Mutations in a minibinder against a bacterial DUF4936 family protein

Target, a DUF4936 family protein (possibly one domain of it): MAYYLVRARPKTELLGELADKLKENAFLHLRPFGQSLSQGLNSARWESDGVAIWEEEDYCSPPLAMERAAVLDRYFDEITVERVARDEGWARVATLPLVFPDIAQPTSQ

Starting design, a 68-residue minibinder: QNLSEAERAELMKQMAEYFKAFKENQIRKHGKYSPRKGRRFMEEMAKEFGREGLSPEDLEEFRREHMQ

Structure prediction before any mutation:
Amino acid sequence: MAYYLVRARPKTELLGELADKLKENAFLHLRPFGQSLSQGLNSARWESDGVAIWEEEDYCSPPLAMERAAVLDRYFDEITVERVARDEGWARVATLPLVFPDIAQPTSQ
Amino acid sequence: QNLSEAERAELMKQMAEYFKAFKENQIRKHGKYSPRKGRRFMEEMAKEFGREGLSPEDLEEFRREHMQ
Repeated sequence: MAYYLVRARPKTELLGELADKLKENAFLHLRPFGQSLSQGLNSARWESDGVAIWEEEDYCSPPLAMERAAVLDRYFDEITVERVARDEGWARVATLPLVFPDIAQPTSQ
Repeated sequence: QNLSEAERAELMKQMAEYFKAFKENQIRKHGKYSPRKGRRFMEEMAKEFGREGLSPEDLEEFRREHMQ
């Protein structure tokens, strides 16, 4: 099974809407990728100025084709992928600041 | 229940929604829809939905309906 490190530029005017959708679990029902995509976006990090980065499980070829159609093309520009081993992407981004800190760090335990 | 008739119908509905969204996004981003890219998207989506449990017959029917 293949995994990808995804890099993309969020559209700044829609970033708040995306955060709201993630908080509502609006994408969880999207088969087959909804759970994986939601987990990836909830934990996305800033790699550099305006570039979000996260790891995604392979659900199609070309990578992310369905995820782009359903969600990502609305909210991001310049989507690129790099093939990685499982968890290699998350390890690379673990210390980077979260794109959605209120989502990825639940307020209660 | 499992891959019941209801689950089959939901998967077919989601495929149709994704294909429609793909076409709309192509037009929004590039000013036009590419039938070649659309056929590629449909074939890849059908592969993944086969892994979700749709039969080859369901997938072929979807392709014929949406490729005209």

The target site has a nonpolar center formed by Leu30, Pro32, Phe33, Ala65, Met66, Ala69 and Ala70. Around it lie His29 and Arg31 in one loop, Tyr59 to Pro62 in another, and the charged residues Lys11, Arg68, Asp73 and Arg74. All structures and outcomes here come from computation, and none is measured.

The starting binder meets this site with two helices. On helix 1, Leu11, Gln14 and Tyr18 engage the target's Arg31 loop, while Asn25 and Lys29 reach target Ala69 and Asp73. On helix 2, Phe41, Met45, Glu48 and Phe49 surround target Met66, and Glu52 forms a salt bridge with target Arg31. All mutations are in the binder.

Trial 1. Gln14Arg with Asn25Trp underperforms the starting design in silico. Both original residues are helix 1 amides that hydrogen-bond to the target backbone, Gln14 at His29 and Arg31, and Asn25 at Ala69. The variant has no reliably predicted pose, so its contacts are unknown. Larger side chains may be unable to keep those bonds, but the effects of the two mutations cannot be separated.

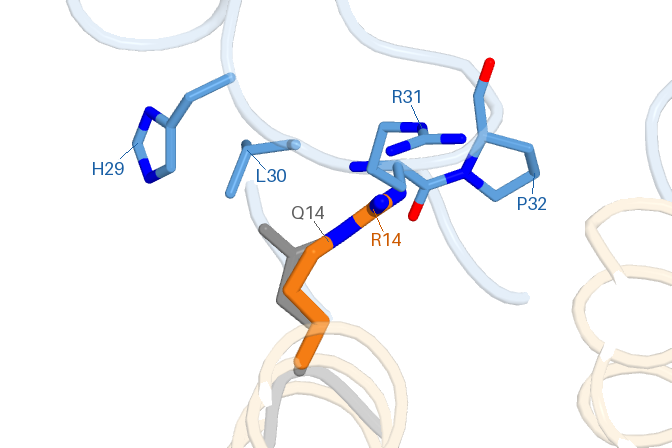
Gln14Arg, laid onto the earlier design's pose near target His29, Leu30, Arg31 and Pro32, with the old side chain gray, the new one orange and target residues blue. These views use one predicted model apiece and draw its polar contacts as dashes; only those that persist from model to model count as bonds in the text.

Trial 2. Phe19Met, Arg40Glu and Glu44Val together outperform the starting design in silico. On helix 2, Glu44 rests against target Ser61, whereas Val44 lightly brushes target Cys60, Ser61, Pro62, Ala65 and Met66. Positions 19 and 40 make no lasting target contact before or after, and binder Lys29 loses its packing against target Asp73. Valine may suit the edge of the nonpolar patch better than a carboxylate, though no variant tests it alone. All three mutations are carried forward.

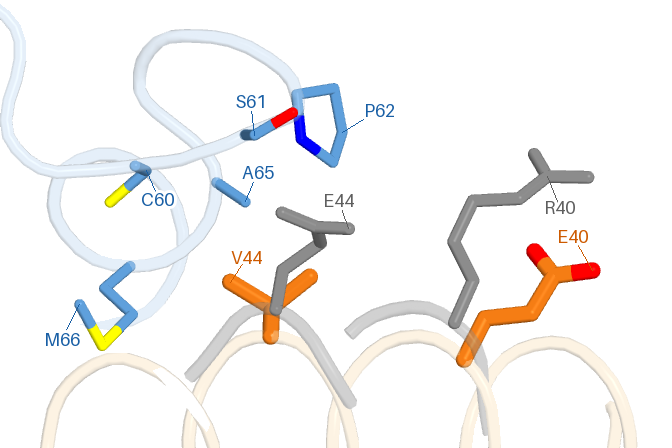
Glu44Val and Arg40Glu, with target Cys60, Ser61, Pro62, Ala65 and Met66.

Trial 3. Adding Lys13Arg and Lys20Glu to the best design so far is predicted to be beneficial. Neither helix 1 lysine has a steady partner on the target. Afterward, Arg13 just grazes target His29 and Glu20 remains out of contact, which does little to explain the gain. Both mutations are kept.

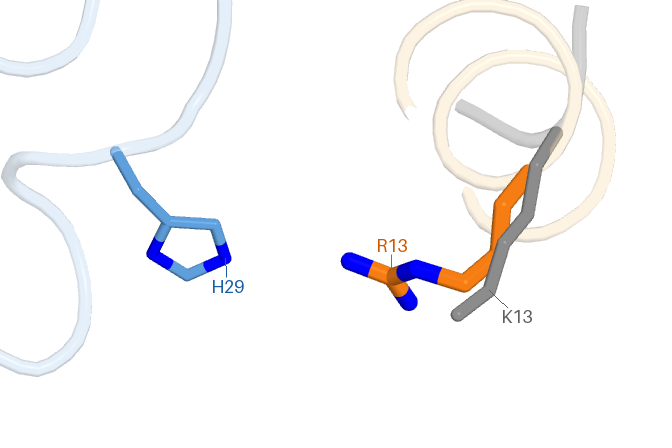
Lys13Arg beside target His29.

Trial 4. Glu48Ala outperforms the best design so far by a wide margin in silico. Glu48, on helix 2, lies against target Tyr59 and Met66, and alanine retains only the Met66 contact. The likely benefit is relief from fitting a long, charged side chain against a largely nonpolar surface, where it must shed water without gaining an opposite charge. Ala48 is carried forward.

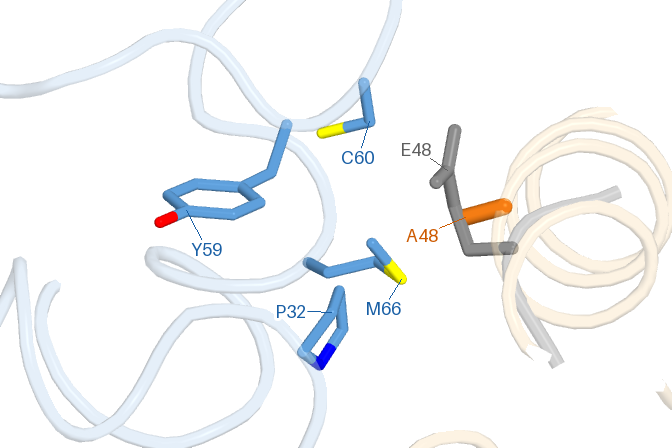
Glu48Ala, with target Pro32, Tyr59, Cys60 and Met66.

Trial 5. The combination of Arg28Gln, Lys29Trp and Met45Trp is predicted to be strongly deleterious. In the best design so far, Arg28 hydrogen-bonds to the backbone of target Asp73 and sits near target Lys11, Lys29 is near target Arg68, and Met45 touches target Met66. The variant cannot be placed with confidence. Removing like-charge pairs might be expected to help, so crowding by tryptophan or loss of the backbone bond is a more plausible cause.

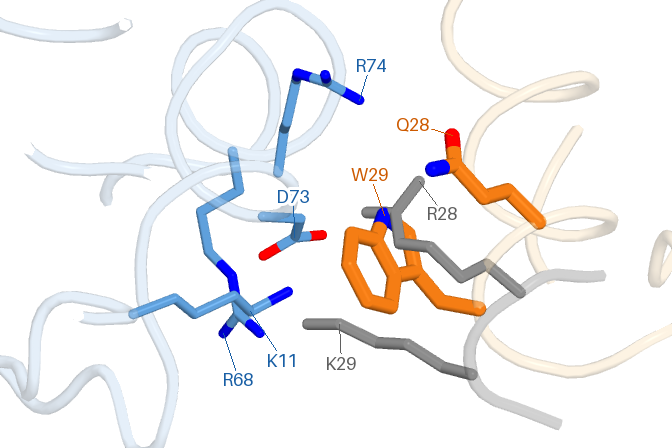
Lys29Trp and Arg28Gln, with target Lys11, Arg68, Asp73 and Arg74.

Trial 6. With Tyr18Gln, Phe41Tyr and Phe49Leu, the design greatly underperforms in silico. Tyr18 normally lies against target Leu30, Phe33 and Ala70 and hydrogen-bonds to the Arg31 backbone. Phe41 covers target Ala65, Met66 and Ala69, and Phe49 meets target Arg31 and Met66. No dependable pose emerges once two rings are removed and the third gains a hydroxyl. This suggests that the aromatic group matters, without showing which member matters most.

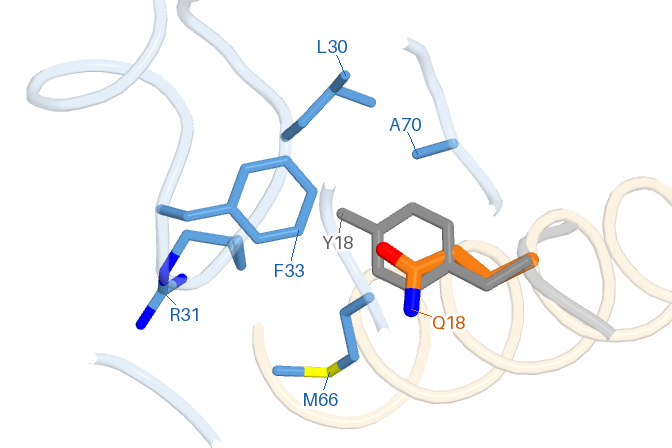
Tyr18Gln, overlaid on the earlier design's pose, with target Leu30, Arg31, Phe33, Met66 and Ala70.

Trial 7. Phe22Ile plus Asn25Tyr is predicted to be highly deleterious. The original residues sit a turn apart on helix 1 and share target Ala69, with Phe22 packing against it and Asn25 bonding to its backbone. The variant's placement is uncertain. Branched isoleucine may lack the ring's reach, or tyrosine may be too long for a position so close to the target backbone.

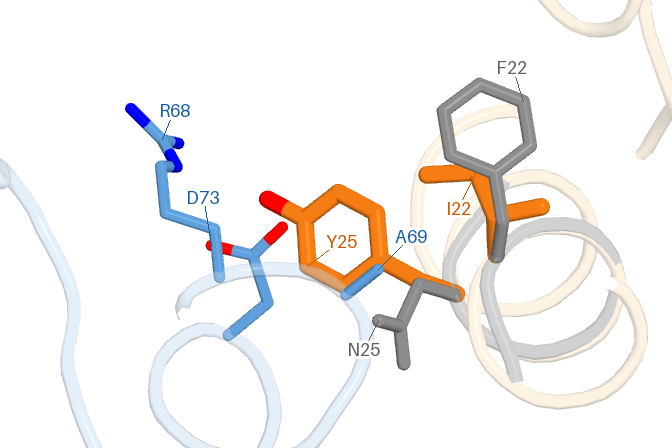
Asn25Tyr and Phe22Ile, laid onto the earlier design's pose, with target Arg68, Ala69 and Asp73.

Trial 8. Glu52Asp markedly underperforms the best design so far in silico. From helix 2, Glu52 forms a salt bridge with target Arg31 and leans on Pro32. Asp52 loses the bridge and only skims the proline. Aspartate has the same charge but is one methylene shorter, so this position appears to need reach as well as an acidic group.

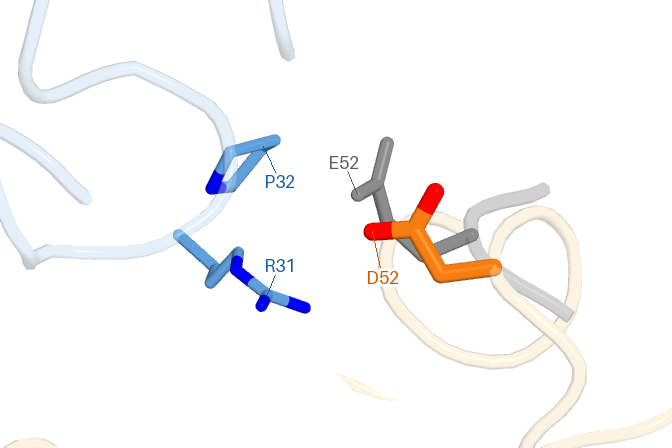
Glu52Asp beside target Arg31 and Pro32.

Trial 9. Ala9Gln, Pro35Lys and Ala48Gly are together predicted to be deleterious. Positions 9 and 35 have no steady target contact in either design. Ala48 packs against target Met66, whereas Gly48 makes only glancing contact with target Pro32 and Met66. Losing the methyl group could loosen both the packing and the helix, although the other mutations may contribute.

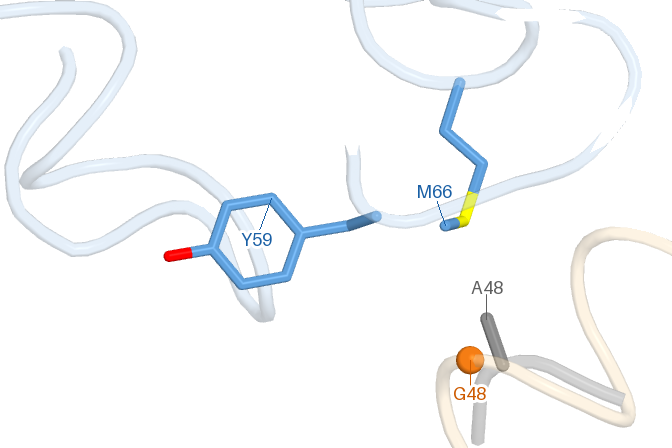
Ala48Gly, with target Tyr59 and Met66.

Trial 10. Gln14Asp has a large deleterious effect in the prediction. Gln14 hydrogen-bonds to the backbone of target His29 and Arg31, while Asp14 keeps only the Arg31 link. The salt bridge from binder Glu52 to target Arg31 also disappears. Aspartate is shorter and lacks the amide's hydrogen-bond donor, which probably weakens the modelled hold on this loop beyond position 14 itself.

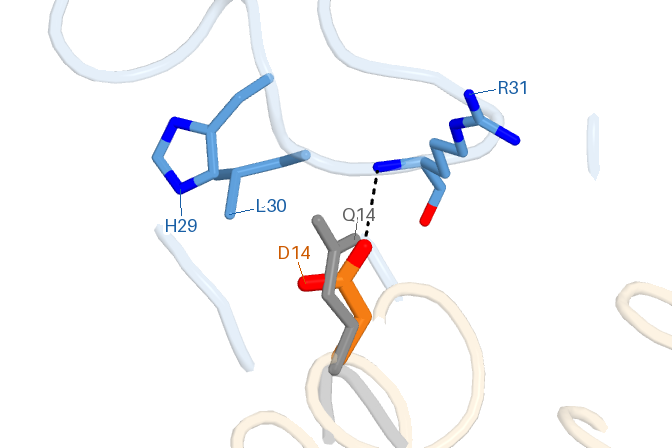
Gln14Asp, with target His29, Leu30 and Arg31.

Trial 11. The variant carrying Gln14Phe and Phe49Asp underperforms severely in silico. It has no trustworthy pose, so any explanation rests on the old contacts. A phenylalanine side chain cannot make Gln14's hydrogen bonds to the target loop, and aspartate puts a charge where Phe49 lies against target Arg31 and Met66. Either mismatch could account for the result.

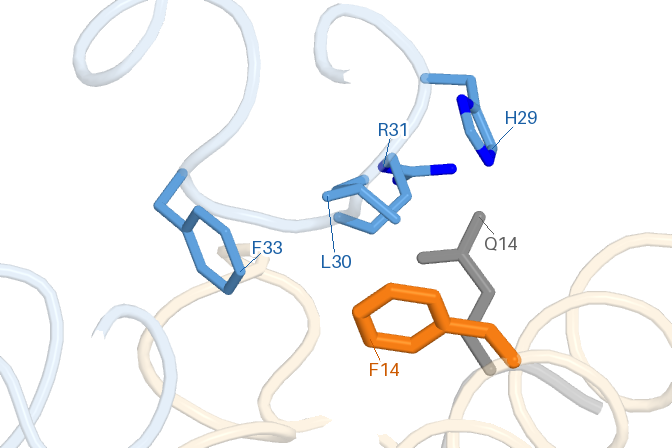
Gln14Phe, overlaid on the earlier design's pose, with target His29, Leu30, Arg31 and Phe33.

Trial 12. Ala48Trp is predicted to be strongly deleterious. Alanine fits against target Met66, but with tryptophan the binder has no well-defined placement. The space beside the target's Tyr59 loop is probably too tight for an indole ring. Together with the glutamate and glycine variants, this points to a small nonpolar side chain at position 48.

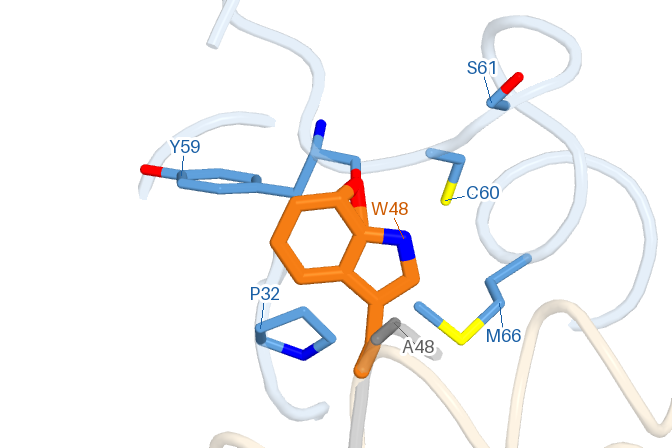
Ala48Trp, with target Pro32, Tyr59, Cys60, Ser61 and Met66.

Trial 13. Asn25Ile, Lys29Asn and Phe41His jointly underperform by a large margin in silico. The new contacts cannot be assigned reliably. Isoleucine lacks the amide that bonds to the backbone of target Ala69, and histidine offers a smaller, more polar ring to target Ala65, Met66 and Ala69. These losses may outweigh any benefit from removing Lys29's charge near target Arg68.

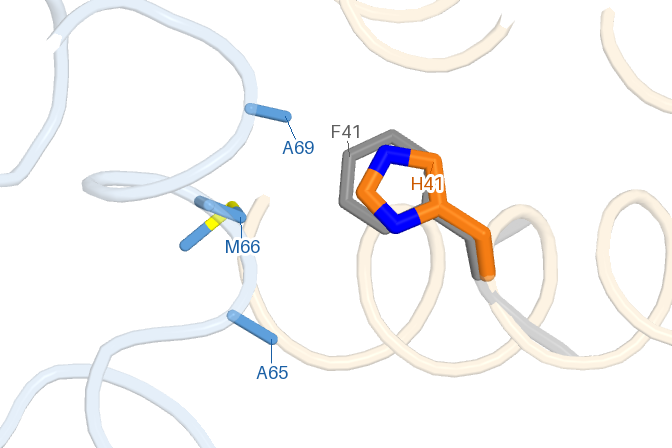
Phe41His, laid onto the earlier design's pose, with target Ala65, Met66 and Ala69.

Trial 14. For Phe22Met, Asn25Ser and Glu52Gly, the predicted effect is highly deleterious. Both helix 1 residues that contact target Ala69 change, the side chain that pairs with target Arg31 is removed, and no convincing pose results. Trial 8 makes the loss of Glu52 a reasonable suspect, but its share here is not isolated.

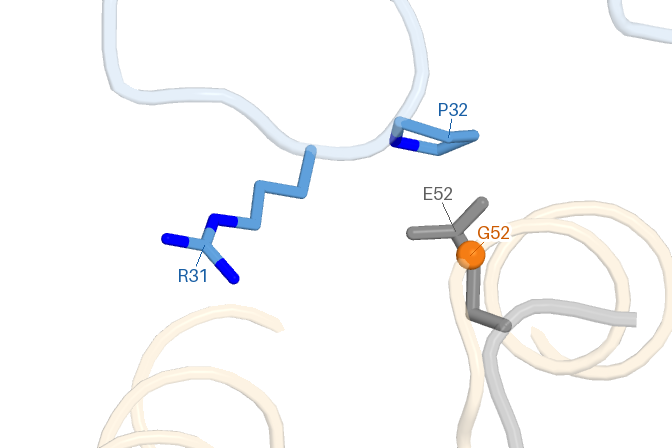
Glu52Gly beside target Arg31 and Pro32.

Trial 15. Arg28Met with Lys29His underperforms the best design so far in silico. The original basic residues sit near target Lys11 and Arg68, and neither replacement keeps a steady target contact. The like-charge pairs are gone, but so is Arg28's hydrogen bond to the backbone of target Asp73. That bond may be worth more than the repulsion costs.

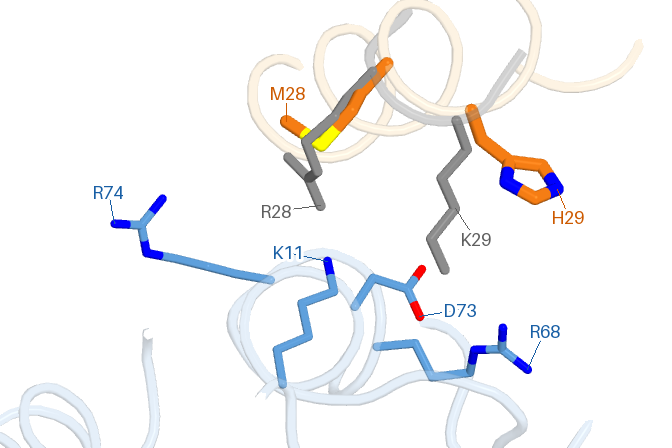
Arg28Met and Lys29His, with target Lys11, Arg68, Asp73 and Arg74.

Trial 16. Glu20Gln is predicted to be neutral. Neither residue at this helix 1 position makes lasting contact with the target, consistent with the charge here mattering little. The best design so far keeps Glu20.

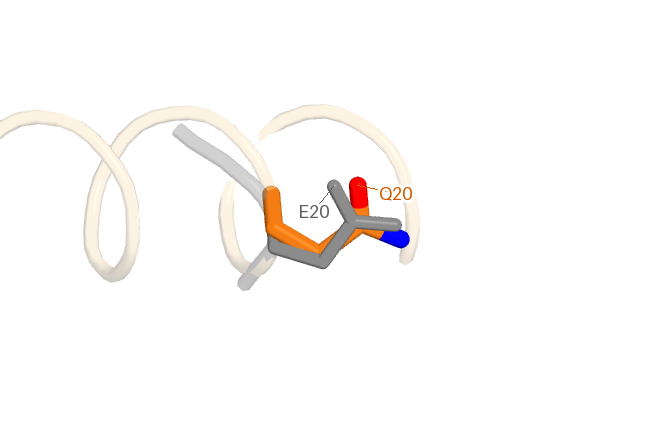
Glu20Gln, with no target residue close enough to be drawn.

Trial 17. Ala6Glu, Lys29Glu and Lys37Glu together perform about as well as the best design so far in silico. Position 29 trades a like-charge neighbor, target Arg68, for a salt bridge with target Lys11, while positions 6 and 37 stay out of steady contact. A salt bridge at the rim may add little because water competes for both charges, or the other mutations may offset it. None of the three is kept.

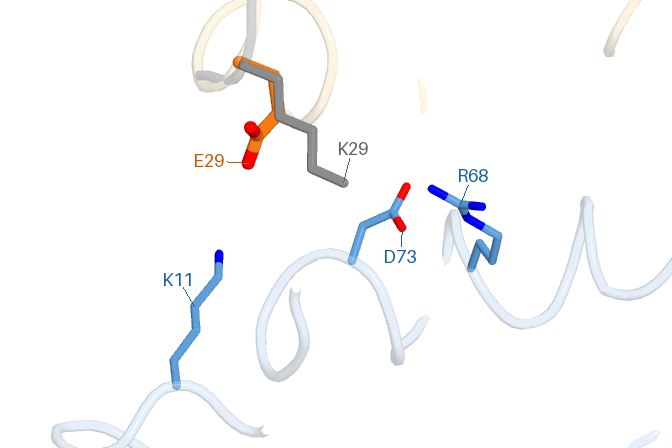
Lys29Glu, with target Lys11, Arg68 and Asp73.

The overall best design is the one from trial 4, which carries Lys13Arg, Phe19Met, Lys20Glu, Arg40Glu, Glu44Val and Glu48Ala. It far outperforms the starting design in silico, and its interface is predicted with confidence. In that complex, binder Val44 packs against target Cys60, and binder Arg51 hydrogen-bonds to the backbone of target Tyr59.

Final sequence: QNLSEAERAELMRQMAEYMEAFKENQIRKHGKYSPRKGREFMEVMAKAFGREGLSPEDLEEFRREHMQ

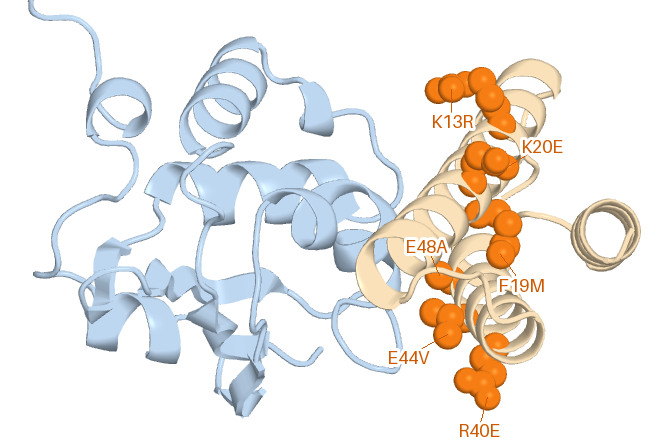
The whole final complex, with the target pale blue, the binder pale orange and the side chains that differ from the start shown as orange spheres.

The predictions favor a binder that covers the target's nonpolar center with closely fitting hydrophobic side chains. Tyr18, Phe22, Phe41, Met45 and Phe49 provide that cover, though the evidence for them comes from combined mutations. Beside target Met66 and the Tyr59 loop, compact nonpolar residues are preferred to glutamate, clearly so for alanine at binder position 48 and more tentatively for valine at 44.

Around the center, the predictions favor polar side chains of suitable length. The best supported are Gln14, for the backbone of target His29 and Arg31, and Glu52, for the salt bridge to target Arg31. Binder Asn25 and Arg28 also appear worth keeping for their bonds to the target backbone, while a salt bridge from position 29 brings no evident gain. The changes to avoid are shortening position 14 or 52 to aspartate, placing a bulky or acidic residue at 48 and, less certainly, enlarging position 25 or 45 or making the aromatic contacts more polar.